User: The site on ExbD, a bacterial biopolymer transporter protein, mixes nonpolar side chains with acidic and basic ones. How can a nanobody cover the greasy parts without leaving buried charges unpaired?

The target sequence is: MPDGTRCDILTDTHAIEVDFADKWAEAIGQSLKYATQTGKKAGIVLKLKDRGDEKHLKRLREMARHYSMDIEIFLHRAS

The starting nanobody, numbered sequentially rather than by an antibody scheme, is: EVQLVESGGGLVQAGGSLRLSCAASGFTYIIIDMTWYRQAPGKEREWVAAITIGGKTGYADSVKGRFTISRDNSKNTVYLQMNSLKPEDTAVYYCNVIDLSGYLYLSDYWGQGTQVTVSS

This is the structural model for those sequences.
């Protein structure tokens, strides 16, 4: 990246940050930063360890909806 | 399809150390996360440690300070350094990887497991 930071994943369409669910707020900032720097869509892969992490997903979705953030969320729940 | 080869398990005395490895191979677009789980007889599978493609790590409370996860992205290999081992660490240790396809689908794959036995 131009500022010396690394985008976790850069695809043809998305700049994607990979974070544990409890880091959802940091993931928003990082994903939007990388999207801005690359001109691509913001994405977050959010890792949920267990059902206790569902509150973090809810918070992420509420924040993104309230402020109309264009972020695509990819979920991984441990099987 | 991604294939996982776990190694490094064995029998060790309490207080000892082992280093587990999990090498991912096969068709993949990108391995975004590698995780160690363990399962002791009669118990549910337990999340132990994970490392993301970006290098972020997480540990279960029961292993913090004793176990260190690391990865070599050029080899698609994750390592688990296990120090100060206790009989309670006895389990089959499983590697899990998360693959992000070129179509942006997440899939996870599991290794066959490697036995770790810690004798008192």
């Amino acid at each position: 990246m131009p500022d010396g930071t690394r985008c976790d994943i850069l695809t043809d369409t998305h700049a994607i940050e990979v974070d544990f669910a409890d880091k959802w707020a940091e993931a928003i900032g990082q994903s939007l930063k990388y999207a801005t720097q690359t001109g691509k869509k913001a994405g977050i892969v959010l890792k949920l360890k267990d059902r206790g992490d569902e509150k973090h997903l809810k918070r992420l979705r509420e924040m993104a909806r309230h402020y109309s953030m264009d972020i695509e969320i990819f979920l991984h729940r441990a099987s | 399809e991604v294939q996982l080869v776990e190694s490094g398990g064995g029998l060790v005395q309490a207080g000892g150390s082992l280093r587990l490895s999990c090498a991912a191979s096969g068709f993949t677009y990108i391995i975004i996360d590698m995780t160690w789980y363990r399962q002791a007889p009669g118990k549910e599978r337990e999340w132990v440690a994970a490392i993301t493609i970006g290098g972020k790590t997480g540990y279960a409370d029961s292993v913090k300070g004793r176990f260190t996860i690391s990865r070599d992205n050029s080899k698609n290999t994750v390592y688990l350094q296990m120090n100060s081992l206790k009989p309670e660490d006895t389990a089959v240790y499983y590697c899990n990887v998360i693959d992000l396809s070129g179509y942006l689908y997440l899939s996870d794959y599991w290794g066959q497991g490697t036995q770790v036995t810690v004798s008192s």

Model: Each round tests changes against the template, meaning the best design so far. All structures and binding outcomes here are computed, and no experiment supports them.

User: What does G54W/I98T do?

Model: It is predicted to destabilize the complex greatly. In the template, CDR2's Gly54 grazes target Asp8 and CDR3's Ile98 rests on target His76. The variant has no reliable pose, so neither change can be singled out.

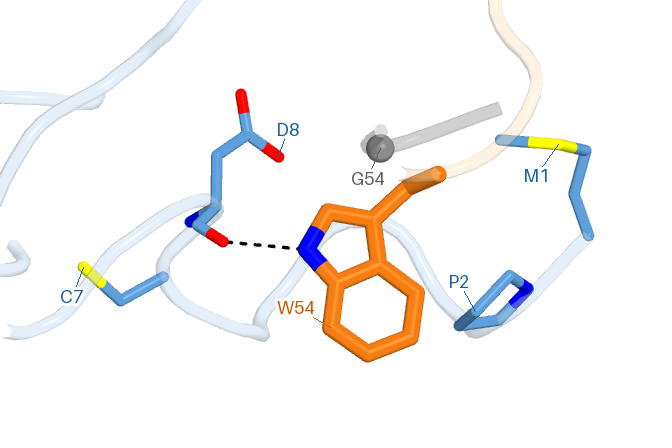
G54W is shown near target Cys7 and Asp8, with the old side chain gray, the new one orange and target residues blue. Only one of the repeated predictions is pictured each time, with dashes for its possible hydrogen bonds; the description keeps to bonds found in a majority of the models.

User: And T52K/L106I?

Model: Predicted binding is weaker. Binder Thr52 lies against target Val18 and Phe20, and binder Leu106 against target Phe74. Lysine may suit that nonpolar patch poorly, but the pose is uncertain and the changes come together.

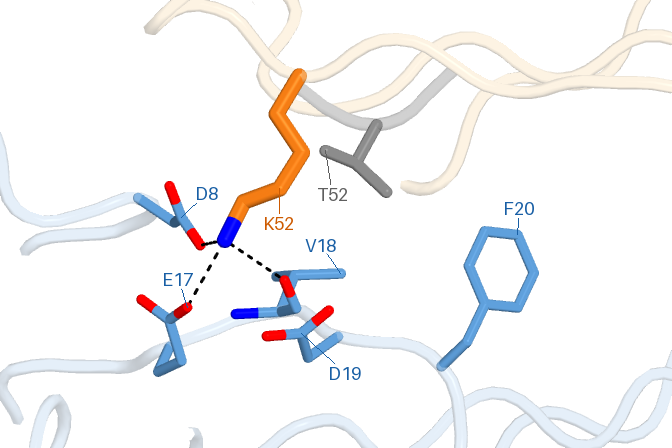
T52K is shown with target Val18, Asp19 and Phe20.

User: How does I32L/G54F fare?

Model: It is a far poorer predicted binder, with no dependable pose. CDR1's Ile32 normally meets target Ile9 and Val45. Both variants with an aromatic ring replacing Gly54 fare badly, suggesting limited room, though each carries another change.

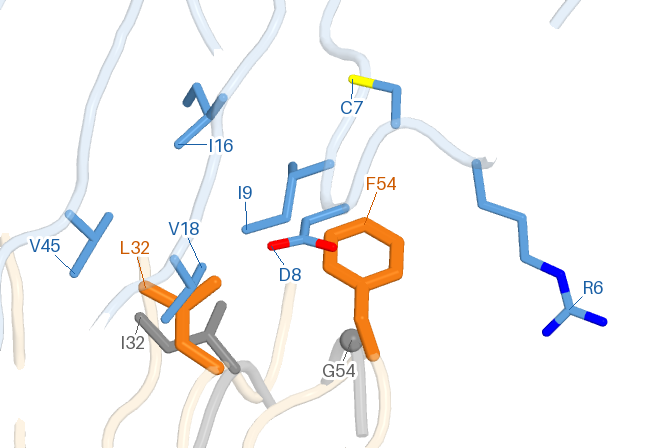
I32L/G54F is laid onto the template's pose near target Asp8, Ile9 and Val45.

User: What about K56Y/L106Q?

Model: Predicted binding is much weaker. CDR2's Lys56 forms salt bridges with target Glu17 and Asp19 and hydrogen-bonds to the backbone of target Val18. Tyrosine removes that charge, while glutamine puts a polar group where Leu106 meets target Phe74. Either could matter, and the new pose is unresolved.

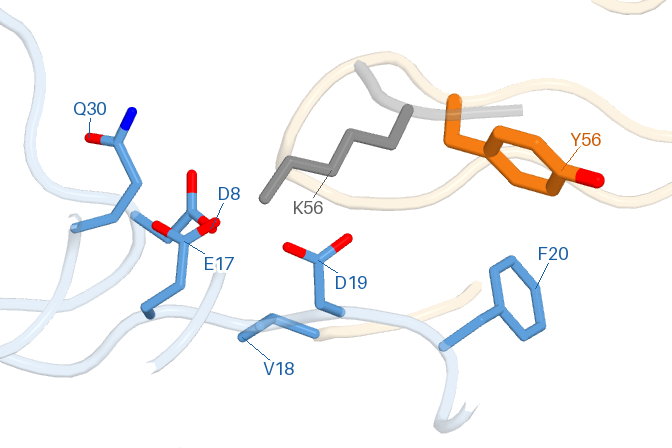
K56Y is shown with target Glu17, Val18 and Asp19.

User: What happens with Y29R in CDR1?

Model: Predicted binding is about the same, so the template stays. Neither side chain holds a steady contact with ExbD. Elsewhere, binder Ile53 reaches target Asp8 and binder Asn96 hydrogen-bonds to target His76, without evident benefit.

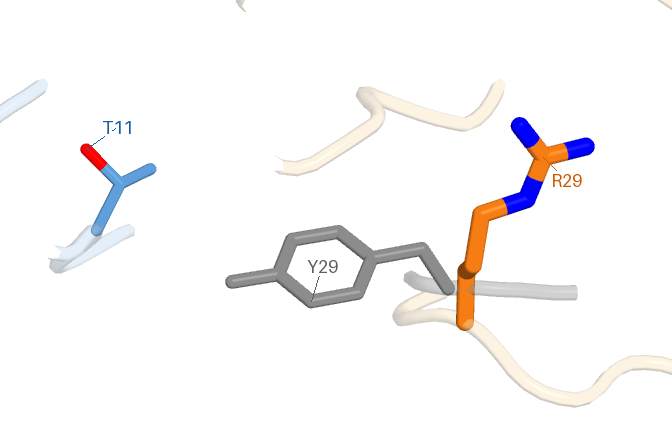
Y29R is shown with target Thr11.

User: And T57W in CDR2?

Model: This change is predicted to stabilize the complex, and it joins the template. Threonine and tryptophan alike only brush target Phe20, so the contacts do not explain the gain.

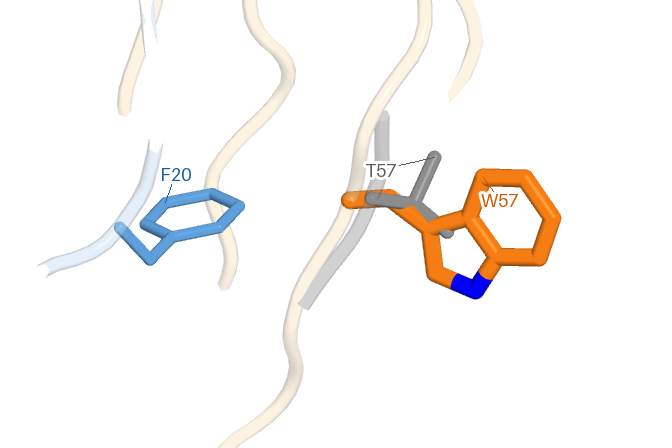
T57W is shown with target Phe20.

User: What does L104V do in CDR3?

Model: The variant is a much poorer predicted binder. Binder Leu104 sits against the rings of target His14 and Phe74. Valine is also nonpolar but shorter, so reach may matter, although no trustworthy pose emerges to confirm it.

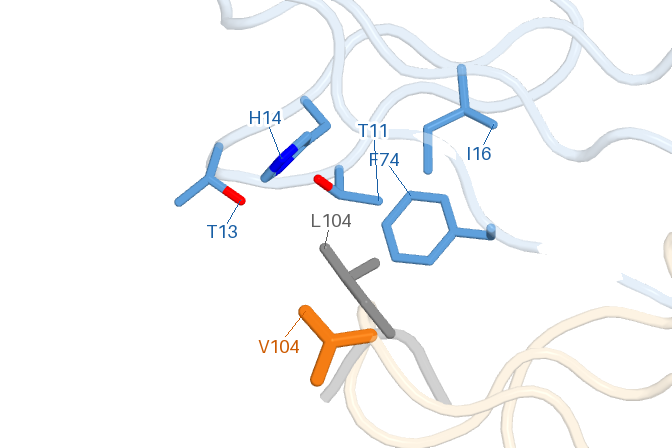
L104V is shown with target His14, Ile16 and Phe74.

User: How about L104K/L106P?

Model: The pair is predicted to destabilize the complex severely, leaving the pose uncertain. These binder leucines together cover target His14, Phe74 and His76. Lysine brings charge to that surface and proline restricts the backbone, but their effects cannot be separated here.

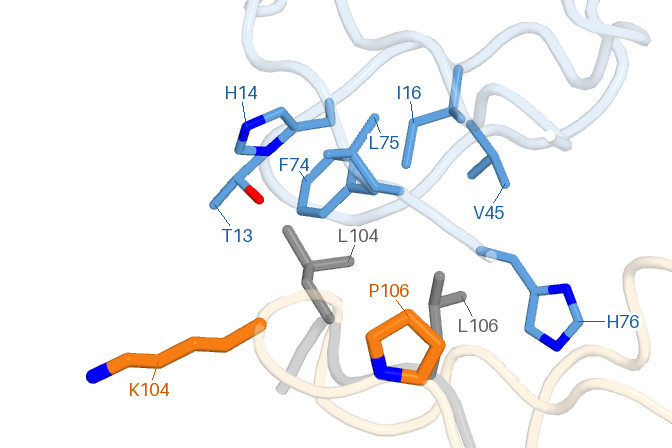
L104K/L106P is laid onto the template's pose near target His14, Phe74 and His76.

User: What comes of D33M in CDR1?

Model: Predicted binding is stronger, and the change is carried forward. Binder Asp33 forms a salt bridge with target Lys47, whereas methionine lies against both that lysine and target Phe20. Binder Tyr37 now hydrogen-bonds to the lysine as binder Thr35 lets go, and binder Asp108 bonds to target Ser79. Added packing and new polar partners plausibly outweigh the lost salt bridge.

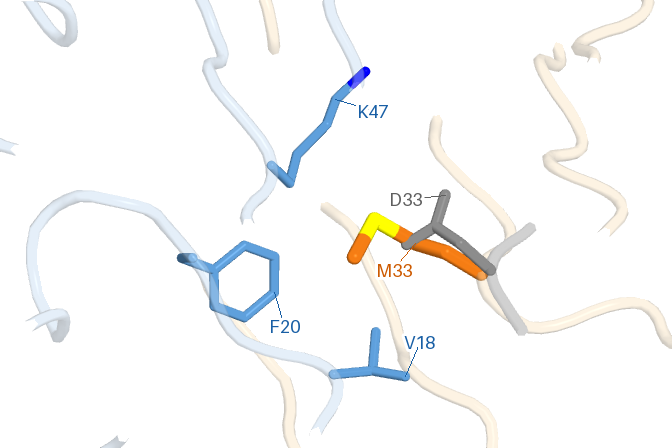
D33M is shown with target Val18, Phe20 and Lys47.

User: And I30P?

Model: It leaves predicted binding essentially unchanged and is not adopted. Neither residue at this CDR1 position touches ExbD consistently, and binder Trp110 loses contact with target Ala78 at little apparent cost.

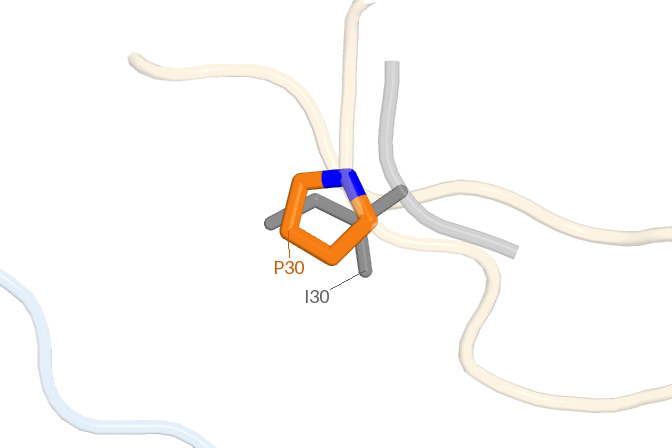
I30P is shown with no target residue close enough to draw.

User: What about I53E/G55Q in CDR2?

Model: Predicted binding is far weaker. Binder Ile53 skims target Asp8, Ile9 and Val18, while glutamate skims target Arg6 and Asp8, possibly repelled by the latter. Glutamine loses Gly55's faint contact with that arginine. Binder Thr52 also slips off target Phe20, suggesting that the pair disturbs the loop.

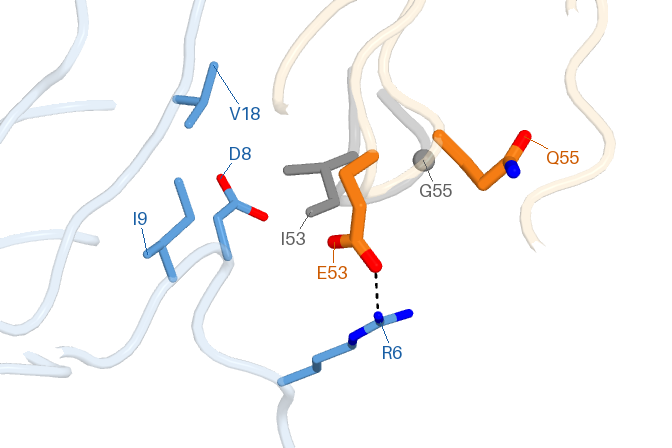
I53E/G55Q is shown with target Arg6, Asp8, Ile9 and Val18.

User: How does L104K do alone?

Model: It is predicted to destabilize the complex greatly. Leucine packs against target His14 and Phe74, but lysine only grazes the phenylalanine, and binder Leu100 shifts there from target Ile9. Taken with the valine result, this suggests that the position needs both leucine's reach and its nonpolar tip.

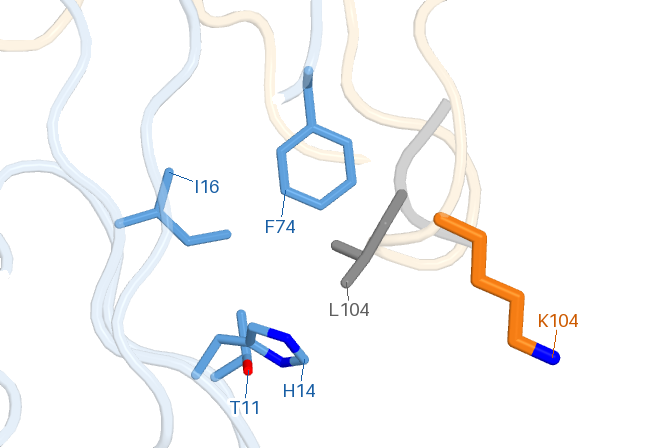
L104K is shown with target His14, Ile16 and Phe74.

User: And G58V in CDR2?

Model: The variant is a better predicted binder and becomes the template. Glycine hardly reaches target Phe20, whereas valine nestles against it and target Lys49, probably filling a gap. Binder framework residue Trp47 also gains packing and a hydrogen bond with target Asp50.

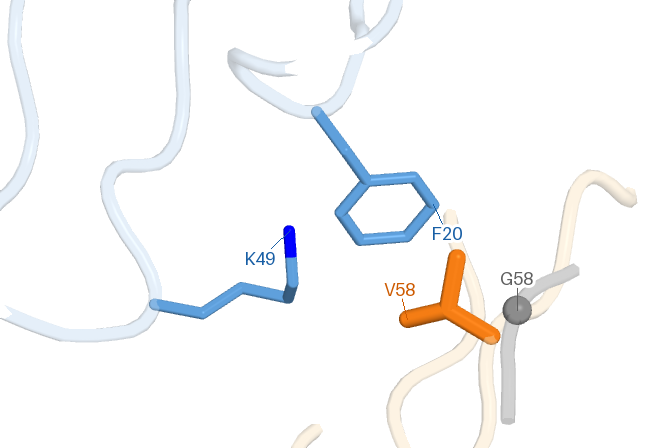
G58V is shown with target Phe20 and Lys49.

User: What does Y105T do in CDR3?

Model: Predicted binding holds level, so the template keeps tyrosine. Neither residue engages ExbD steadily. Binder Lys56 gains a salt bridge to target Asp8, while binder Asp108 loses its hydrogen bond to target Ser79.

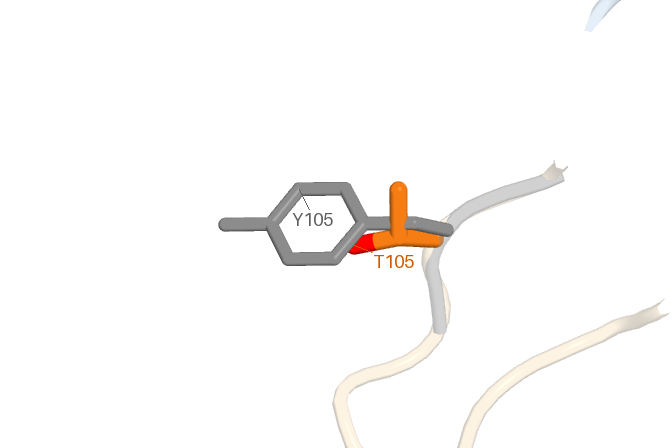
Y105T is shown with no target residue close enough to draw.

User: What about K56Y by itself?

Model: It makes a far poorer predicted binder. Tyrosine still leans on target Asp19, but the lysine's salt bridges to target Glu17 and Asp19 vanish, along with its hydrogen bond to target Gln30. Binder Asp108 and Trp110 also lose their bonds to target Ser79. Packing apparently cannot replace positive charge at this acidic patch.

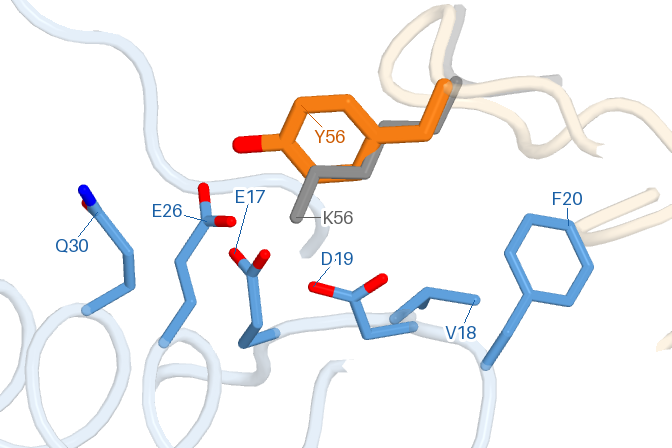
K56Y is shown with target Glu17, Asp19 and Gln30.

User: And I98R?

Model: Predicted binding is much weaker, and no convincing pose remains. Binder Ile98 rests on target His76. A long, positive arginine may crowd this spot or repel nearby target Lys47.

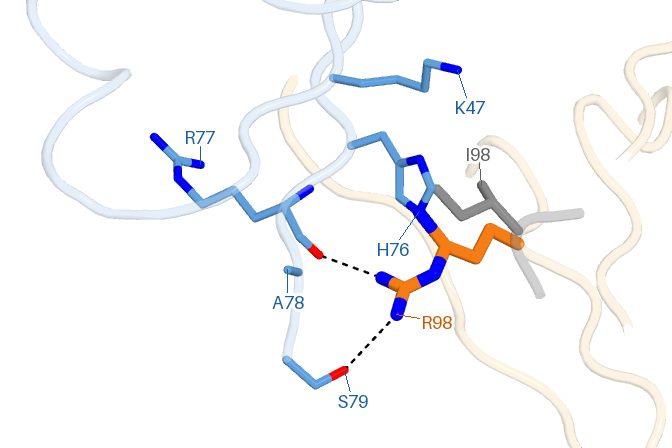
I98R is shown with target Lys47, His76 and Arg77.

User: How does M33D/I98G fare?

Model: The pair is predicted to stabilize the complex, and both changes enter the template. Binder position 33 gives up methionine's packing on target Phe20 and Lys47, and the restored aspartate hydrogen-bonds to target His76. Gly98 scarcely touches that histidine, so removing isoleucine may open the way for aspartate. Binder Ile30 and Ile53 settle on target Ile9 as binder Leu100 leaves it, and binder Leu106 leaves target Val45 and Phe74. Neither change can take the credit alone.

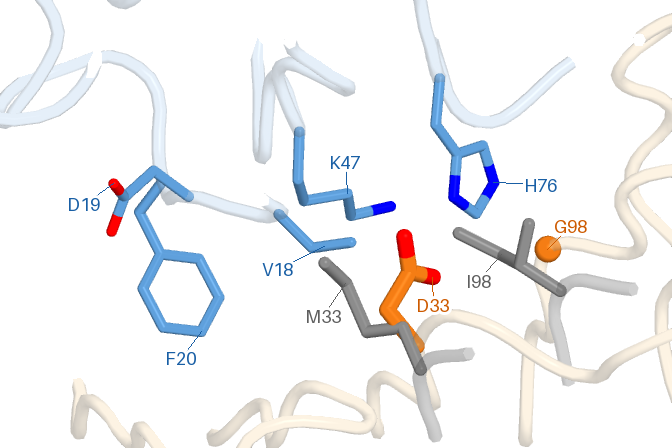
M33D/I98G is shown with target Phe20, Lys47 and His76.

User: What happens with D108L in CDR3?

Model: Predicted binding is weaker. Leucine keeps aspartate's contact with target His76 but cannot reproduce its hydrogen bonds to target Ser79. Binder Trp110 also loses its bond to that serine's backbone. New contacts with target Lys47 and Lys49 apparently fail to compensate.

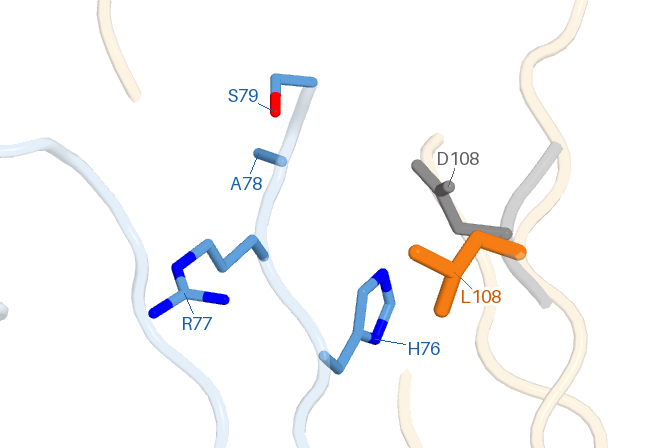
D108L is shown with target His76, Ala78 and Ser79.

User: And I30L/G98N?

Model: This is a much poorer predicted binder, without a reliable pose. Binder Ile30 now packs against target Ile9, and Gly98 leaves space beside target His76. Leucine could spoil the former or asparagine crowd the latter.

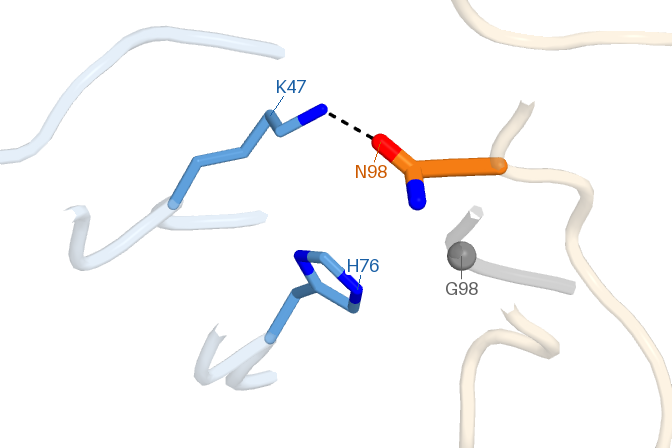
G98N is shown with target Lys47 and His76.

User: Which design is best overall?

Model: The template carrying T57W/G58V/I98G, with Asp33 restored, is a far better predicted binder than the start, and its interface is modelled with confidence.

Its sequence is: EVQLVESGGGLVQAGGSLRLSCAASGFTYIIIDMTWYRQAPGKEREWVAAITIGGKWVYADSVKGRFTISRDNSKNTVYLQMNSLKPEDTAVYYCNVGDLSGYLYLSDYWGQGTQVTVSS

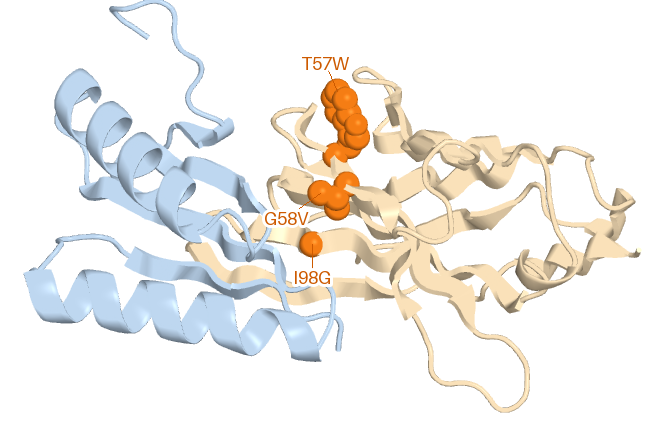
The whole final complex is shown with the target pale blue, the binder pale orange and side chains that differ from the start as orange spheres.

User: So what does this target want from a binder?

Model: The predictions favor nonpolar cover with carefully placed polar groups. The clearest preferences are binder Leu104 against target His14 and Phe74, and a positive Lys56 facing target Asp8, Glu17 and Asp19. Binder Val58 joins Ala50 and Thr52 around target Phe20, while binder isoleucines 30, 32 and 53 cover target Ile9, Val18 and Val45. Trp57 is favored for reasons that remain unclear.

At target His76, the predictions favor binder Asp33 paired with a tiny Gly98, although methionine does better at 33 while Ile98 is present. The target's terminal Ser79 suits hydrogen-bonding partners such as binder Asp108 and Trp110, and the framework's Tyr37 and Trp47 engage target Lys47, Lys49 and Asp50.

On the binder, the predictions argue against valine or lysine at 104, tyrosine at 56, arginine at 98 and leucine at 108. Aromatic rings at 54 and an acid at 53 are suspect, though they appear only alongside other changes.